# Substitutions at a nanobody interface with a YbjN domain-containing protein

The target was a bacterial YbjN domain-containing protein. Its site comprised strands bearing leucine and valine side chains, bordered by loops and by polar and charged residues.

Target sequence: MVTREDIQSFIDRLDGMVQEVEEVQPGLWLIQTSESAEVVVHFNPSVVVLRVRVMEPPADESRRRELYRELLELNASDLVHGSYGLEGDHVVLTDALELESLDFSEFQASFDSILLALASHMGALAPYRER

Starting nanobody: QVQLQESGGGLEQPGGSLRLSCATSGVTLRDLIIGWYRQAPGKQRELVATFRSRIFIYYADFVEGRFTISRDNAKNTVYLQMNGLRPEDTAVYYCHALKWPDGTTRLEQYWGQGTQVTVSS

In silico complex, binder last:
């Protein structure tokens, strides 16, 4: 079973995009990336979760409905890892990895996929960032 | 703005029970990273239990199954049910939350004022 220390080791082995890492609680890390995204990693019984804040939904209800449809379509057709969702008043992108036999390459693939999705979906989501 | 207010502390005997409450306002509780820290005299604050998400919960090893964190989204309240209390559980218990403020890329910490739990030896 992969431990909290193993996840710390995986995080330490990430390079390129990582600028700063802080473990703010036992098993909860904030990873600052060079693209200004903050990836939150939390270790739980049986899973580790990677999560990033994507955007606030628009105030207009019609535009929110269109955004949510786009996010669902991206989940179904375009994401290799994880899914878009709502957390309170924010759109987030999350991926949950089972700790049983998790290795660095799987962890790295999730991390890289989240950052790639943020970059490659920027155009599709841009209309919903404008008021 | 996030506000956290604890209640429910008090004096108890070893083996007894207490239920702490943390009333929240200015925040959507359902998905919040929120839970409990404690600080005993002369010691540093330490995490007791926290929601990491709607469903994921962390408990410190010293809890040993004696405490249960829960929340009631309709009442905007988080609870810590403490059973099997021991003298070493004596501490000020703080409600604590992490939240992204509007328009920021950085989680910020929010603390309650604390509630005293005392377990007689």
């Amino acid at each position: 079973m992969v431990t909290r220390e193993d996840i710390q080791s995986f995080i330490d082995r990430l390079d390129g995009m990582v600028q700063e890492v802080e473990e703010v609680q036992p098993g909860l890390w904030l990873i600052q990336t060079s693209e200004s995204a903050e990836v939150v990693v939390h270790f739980n019984p049986s899973v580790v979760v990677l999560r990033v804040r994507v955007m606030e939904p628009p105030a207009d209800e019609s535009r929110r409905r269109e955004l949510y449809r786009e996010l669902l379509e991206l989940n179904a057709s375009d994401l290799v890892h994880g899914s878009y969702g709502l957390e309170g008043d924010h759109v987030v992108l999350t991926d949950a990895l089972e700790l049983e036999s998790l290795d660095f390459s799987e962890f790295q693939a999730s991390f890289d996929s989240i950052l790639l999705a943020l970059a490659s979906h920027m155009g599709a989501l841009a209309p919903y960032r404008e008021r | 703005q996030v506000q956290l207010q604890e209640s429910g502390g008090g004096l108890e005997q070893p083996g007894g029970s207490l239920r702490l409450s943390c009333a929240t306002s200015g925040v959507t509780l359902r998905d919040l990273i929120i839970g409990w820290y404690r600080q005993a005299p002369g010691k540093q604050r330490e995490l007791v239990a926290t929601f990491r998400s709607r469903i994921f919960i962390y408990y410190a090893d010293f809890v040993e199954g004696r405490f249960t964190i829960s929340r009631d989204n309709a009442k905007n309240t988080v609870y810590l049910q403490m059973n099997g209390l021991r003298p070493e559980d004596t501490a000020v218990y703080y409600c604590h939350a992490l939240k992204w403020p509007d328009g920021t890329t950085r989680l910020e910490q929010y603390w309650g004022q604390g509630t005293q739990v005392t377990v007689s030896s």

Residues are numbered sequentially along each chain, not by an antibody scheme. All structures and outcomes were computed, and none was confirmed by experiment. Each mutant was compared with the parent sequence, the best design up to that point. Substitutions always refer to the nanobody.

## The CDR2 and CDR3 contacts

S53L replaced a CDR2 serine that had no persistent target contact. It was predicted to be beneficial and entered the parent sequence. The leucine lay against target H42 and R51, probably covering surface that serine could not reach. Nanobody F56, W100 and L107 also gained packing, although D31 lost target E87 and G88.

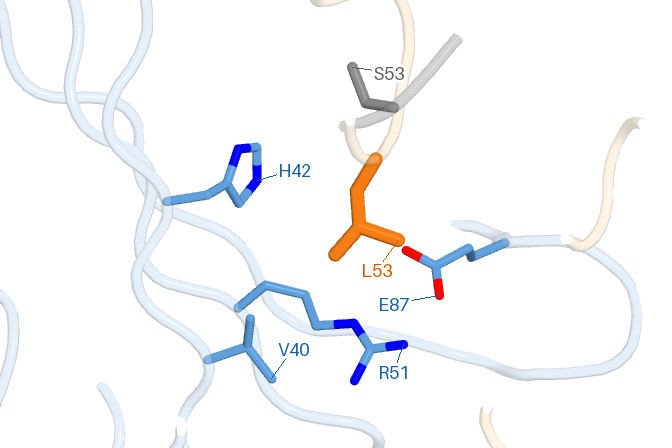
S53L beside target V40, H42, R51 and E87, with the old side chain gray, the new one orange and target residues blue. Here and below, any dashes link polar atoms that lie close in one sampled model; the text follows the consensus of the predictions, so the two can differ.

The next mutant combined R52E, F56I, D102E and T105N. In CDR2, R52 had hydrogen-bonded to target Q25 and the P26 and F43 backbones, while F56 covered target H42, N44, V47 and V49. In CDR3, D102 lay near target E56 and T105 grazed target E38. The set was predicted to be deleterious and was dropped. The nanobody adopted another pose, with E52 against target residues N44 to V47, possibly because the arginine's bonds no longer positioned it.

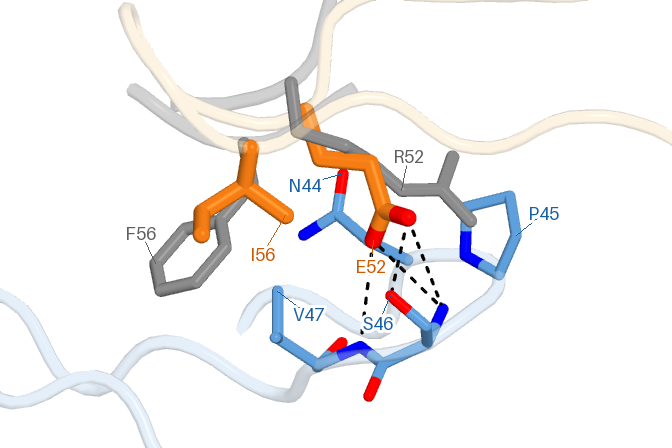
R52E and F56I near target N44 to V47, with the old binder overlaid on the new pose.

L53G, F56L, W100F and T105N were introduced together. Nanobody L53 had covered target H42 and R51, while W100 in CDR3 contacted target L30, V40 and R53 and hydrogen-bonded to E38. The predicted effect was deleterious. Glycine made no lasting contact, L56 kept only target N44, and phenylalanine, lacking the indole NH, lost the bond to target E38. Any of these losses could have contributed.

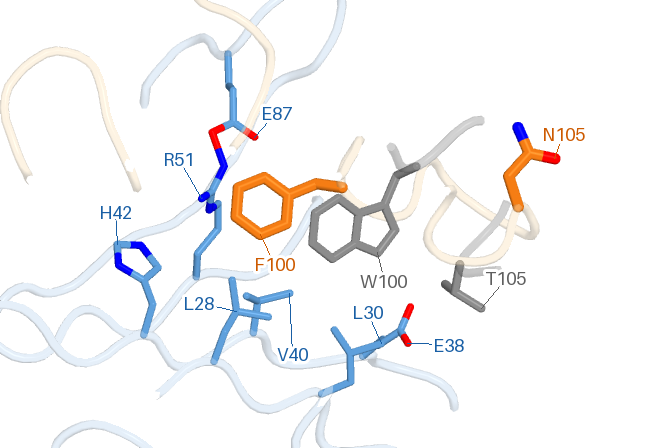
W100F and T105N with target residues including L28, L30, E38 and V40.

R52W, R54E, F56L and T105S altered the bonding arginine, the F56 packing and two light contacts, those of R54 with target V49, T94 and A96 and of T105 with target E38. This mutant was predicted to be strongly deleterious. It could not be placed reliably on the target, so its contacts offered no explanation.

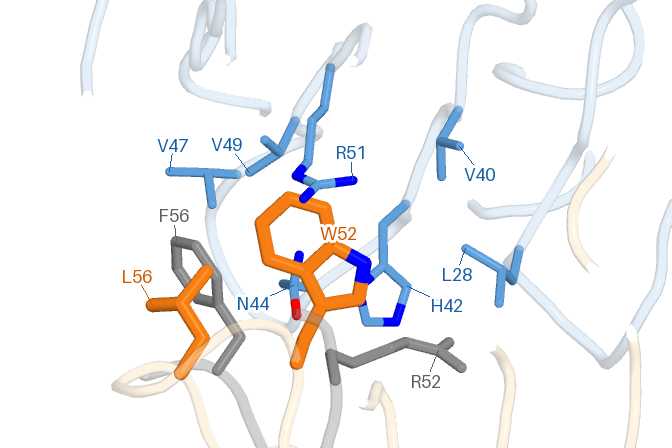
R52W and F56L with target residues including H42, N44 and V47.

Q109K changed a CDR3 glutamine with no regular partner on the target. Predicted to be beneficial, it was carried forward. The lysine formed a salt bridge with target E22 and rested on V24, suggesting that its charged tip and aliphatic stem each found a suitable neighbor.

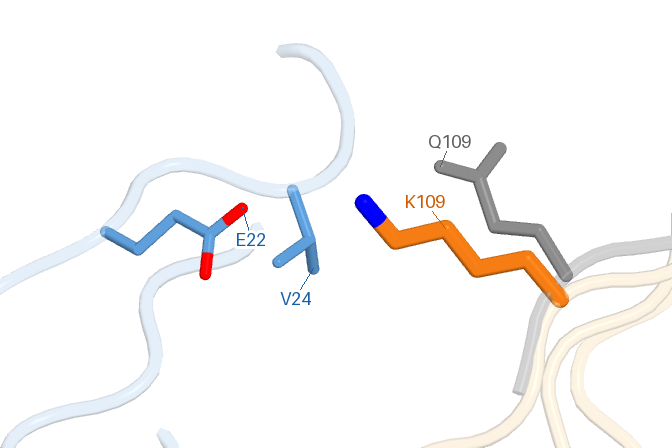
Q109K with target E22 and V24.

Among R30S, I55R, F56L and T105N, only F56L replaced a residue with substantial contacts, at target H42, N44, V47 and V49. The combination was predicted to be beneficial, and all four substitutions were retained. Nanobody L56 kept target N44 and V47, while S30, R55 and N105 made little or no contact. The unchanged nanobody R54 now met target V49 and hydrogen-bonded to T94. An adjustment of CDR2 may have been responsible, but no single substitution could be credited.

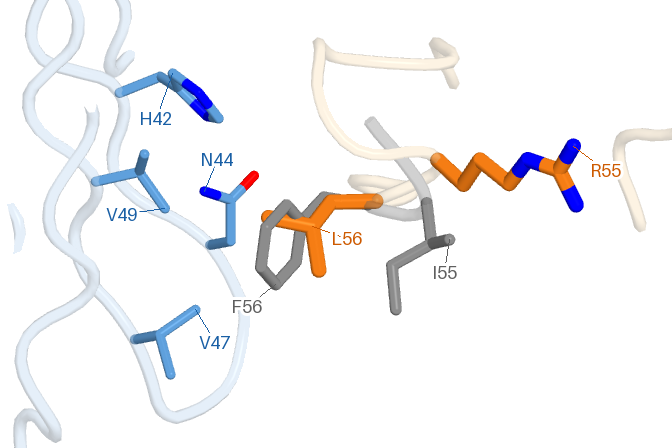
F56L and I55R with target H42, N44, V47 and V49.

## Side chains across the three CDRs

L107N replaced a CDR3 leucine seated on target V24 and L30. The prediction was strongly deleterious. Asparagine only brushed target L30 and E38, and nanobody K109 lost target V24. A polar amide was probably a poor match for this hydrophobic patch.

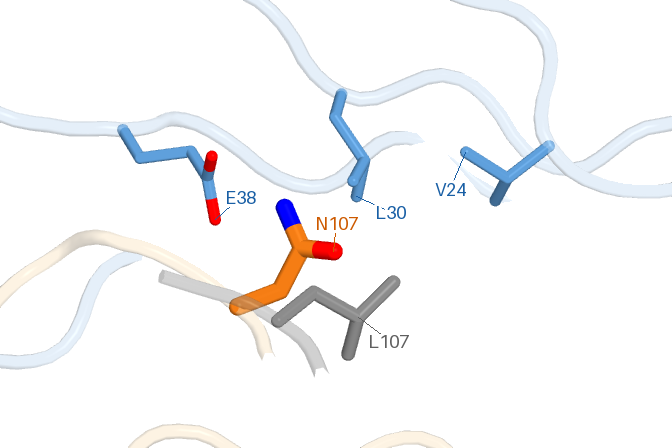
L107N with target V24, L30 and E38.

In CDR1, D31H changed an aspartate that just reached target G88. It was predicted to be neutral and was not kept. Histidine packed against target E87 and G88, but nanobody W100 lost target L30, perhaps offsetting any gain.

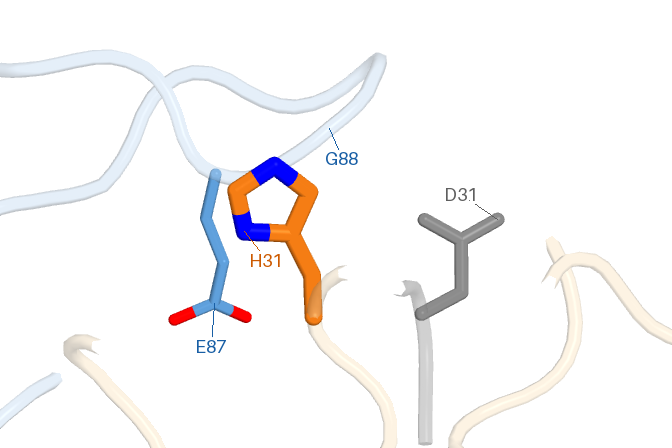
D31H with target E87 and G88.

R52L replaced the arginine that by now bonded to target Q25 and N44 as well as the P26 and F43 backbones. It was predicted to be strongly deleterious, and no reliable pose emerged. Leucine has no side-chain hydrogen-bond donors, which suggested that this network helped anchor the nanobody.

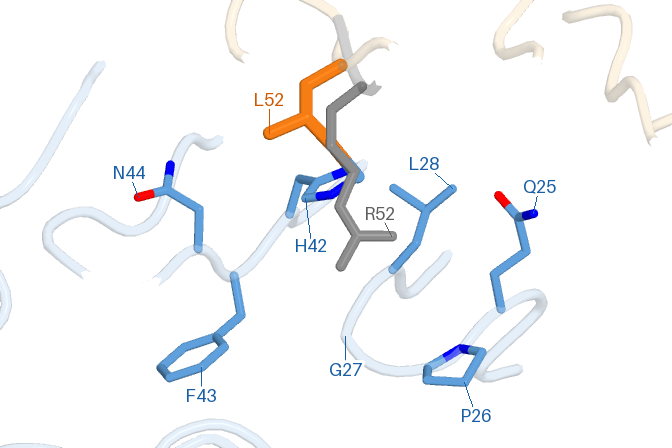
R52L with target residues including Q25, P26, F43 and N44.

I33F enlarged a CDR1 residue resting on target L28. A strongly deleterious effect was predicted. The ring reached both L28 and V40 of the target, yet nanobody L56 lost target V47 and K109 lost target V24. Added bulk may have kept the rest of the interface from seating.

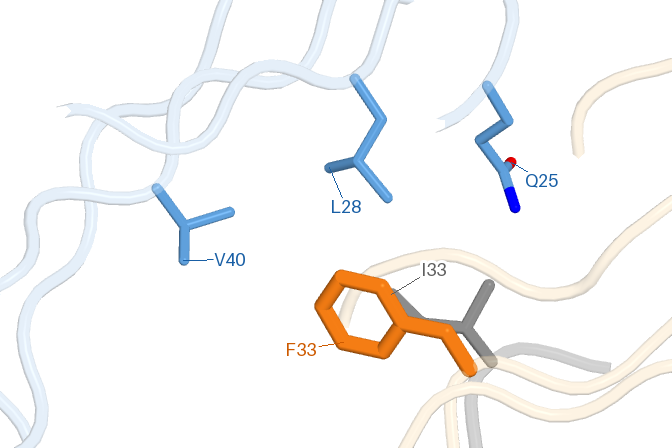
I33F with target Q25, L28 and V40.

R52Q, L53F, L56F and K109Q changed the hydrogen-bond network, two CDR2 packing residues and the partner of target E22. Together they were predicted to be deleterious. Nanobody F53 spread onto target L28 and V40, and Q52 bonded to target Q25 and H42. However, the backbone bonds and salt bridge disappeared, which plausibly outweighed the extra packing.

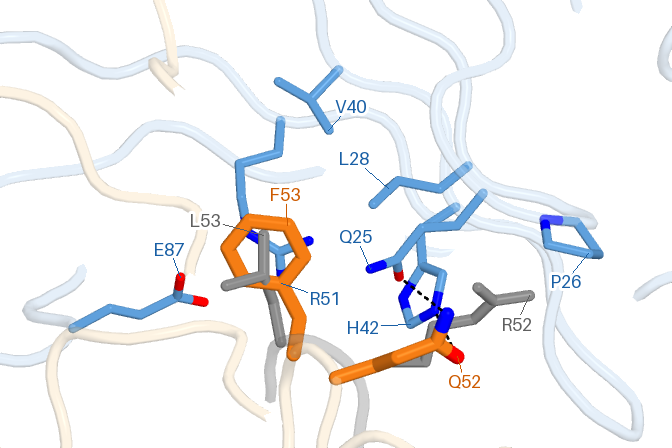
R52Q and L53F with target residues including Q25, L28, V40 and H42.

## The loops and their margins

L53G, R54E, P101G and D102P replaced CDR2 residues touching target H42, R51, V49 and T94, and CDR3 residues near target R53 and E56. The mutant was predicted to be strongly deleterious. None of the new residues held a contact. Removing the like charge near target E56 apparently could not compensate for lost packing or altered loop geometry.

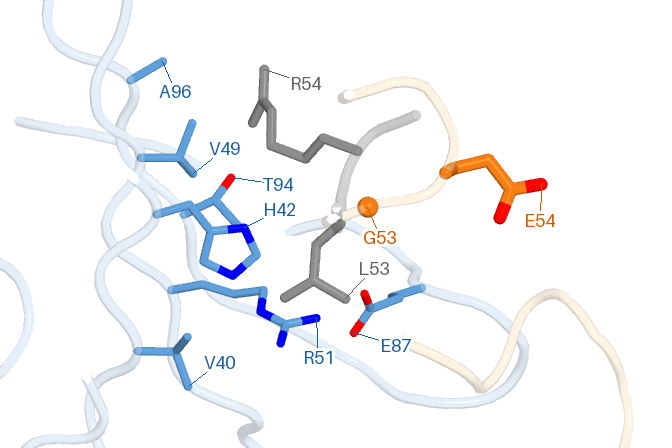
L53G and R54E with target residues including H42, V49, R51 and T94.

R52W, L53G, W100F and P101R exchanged the residues bonded to target Q25 and E38, the leucine on target H42 and the proline skimming target R53. The predicted outcome was strongly deleterious. No dependable pose was obtained, as with R52L, although the four effects could not be separated.

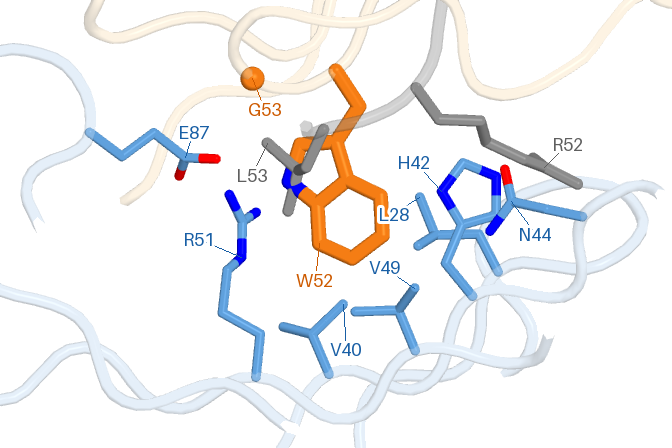
R52W and L53G with target residues including H42, N44 and R51.

D31L again replaced the aspartate beside target G88. The prediction was neutral, and the parent sequence stood. Leucine settled against that glycine, so, as with histidine, closer contact at this edge appeared to add little.

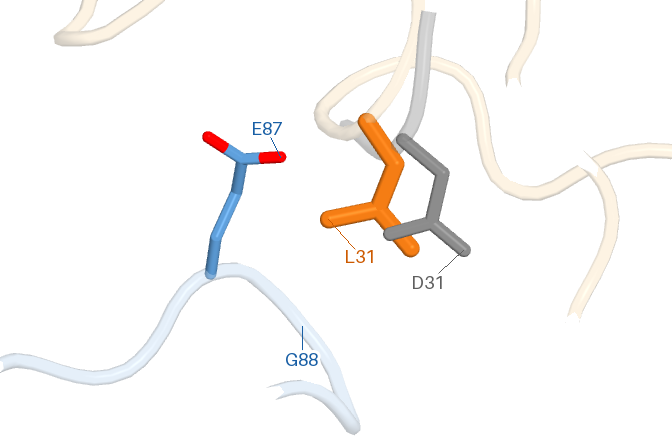
D31L with target E87 and G88.

T50R, L53R, N105W and L107R replaced two residues lightly touching target Q25 and E38, and the leucines covering target H42, R51, V24 and L30. This set was predicted to be strongly deleterious, and its placement was uncertain. Arginine may have been ill suited both beside target R51 and over the hydrophobic patch.

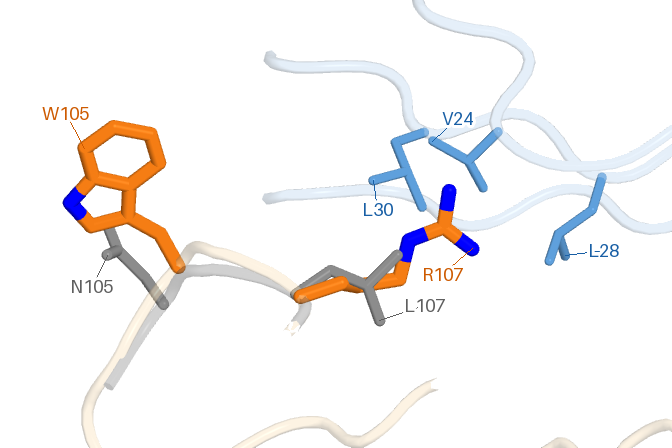
N105W and L107R overlaid on the earlier design's pose, with target V24, L28 and L30.

T104S removed a methyl group from a CDR3 residue in marginal contact with target R53. Predicted to be neutral, it was not adopted. The serine bonded to that arginine through its backbone, suggesting that the methyl mattered little.

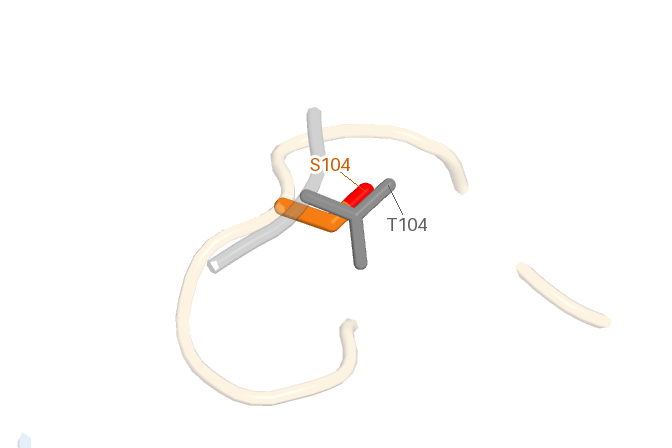
T104S, with no target residue near enough to be drawn.

D31S, I33F, P101G and N105W changed the isoleucine on target L28 and three residues grazing target G88, R53 and E38. The combination was predicted to be strongly deleterious. Nanobody G101 and W105 made backbone bonds to target R53 and E38, respectively, while W100 lost its backbone bond to target R53. I33F, deleterious alone, was a plausible contributor.

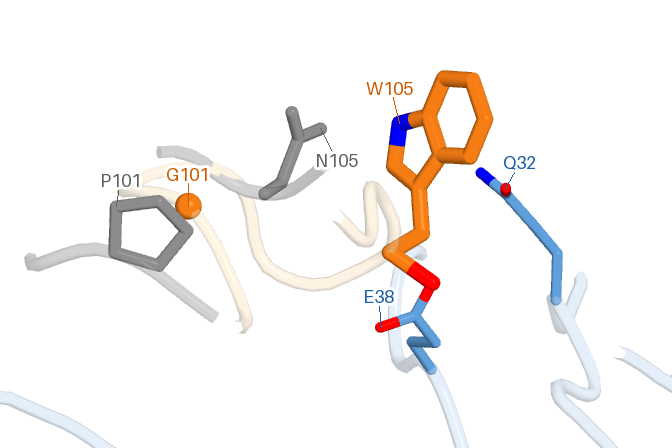
N105W and P101G with target Q32 and E38, with the old binder overlaid on the new pose.

## The whole interface

The best design carried R30S, S53L, I55R, F56L, T105N and Q109K. It was predicted to be far better than the starting nanobody, and its interface was modelled with confidence.

Final sequence: QVQLQESGGGLEQPGGSLRLSCATSGVTLSDLIIGWYRQAPGKQRELVATFRLRRLIYYADFVEGRFTISRDNAKNTVYLQMNGLRPEDTAVYYCHALKWPDGTNRLEKYWGQGTQVTVSS

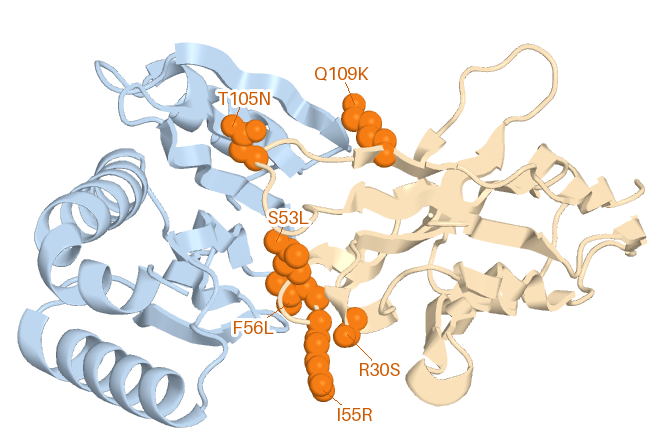
The final complex, with the target pale blue, the binder pale orange and side chains differing from the start as orange spheres.

The predictions favored a nanobody that paired hydrophobic packing with well-placed polar contacts. In CDR2, this meant arginine at 52, bonding to target Q25, N44 and nearby backbone, and leucine at 53 against target H42 and R51. Nanobody position 107 favored a hydrophobic side chain over target V24 and L30, position 33 isoleucine rather than phenylalanine on target L28, and position 109 lysine beside target E22. Nanobody W100, R54 and L56 also formed part of the interface, although these positions were never varied alone.

The substitutions tried singly at nanobody positions 31 and 104 were tolerated without gain. The predictions argued against replacing nanobody R52, making position 107 polar or adding bulk at 33, and they did not reward extra local packing that displaced established contacts.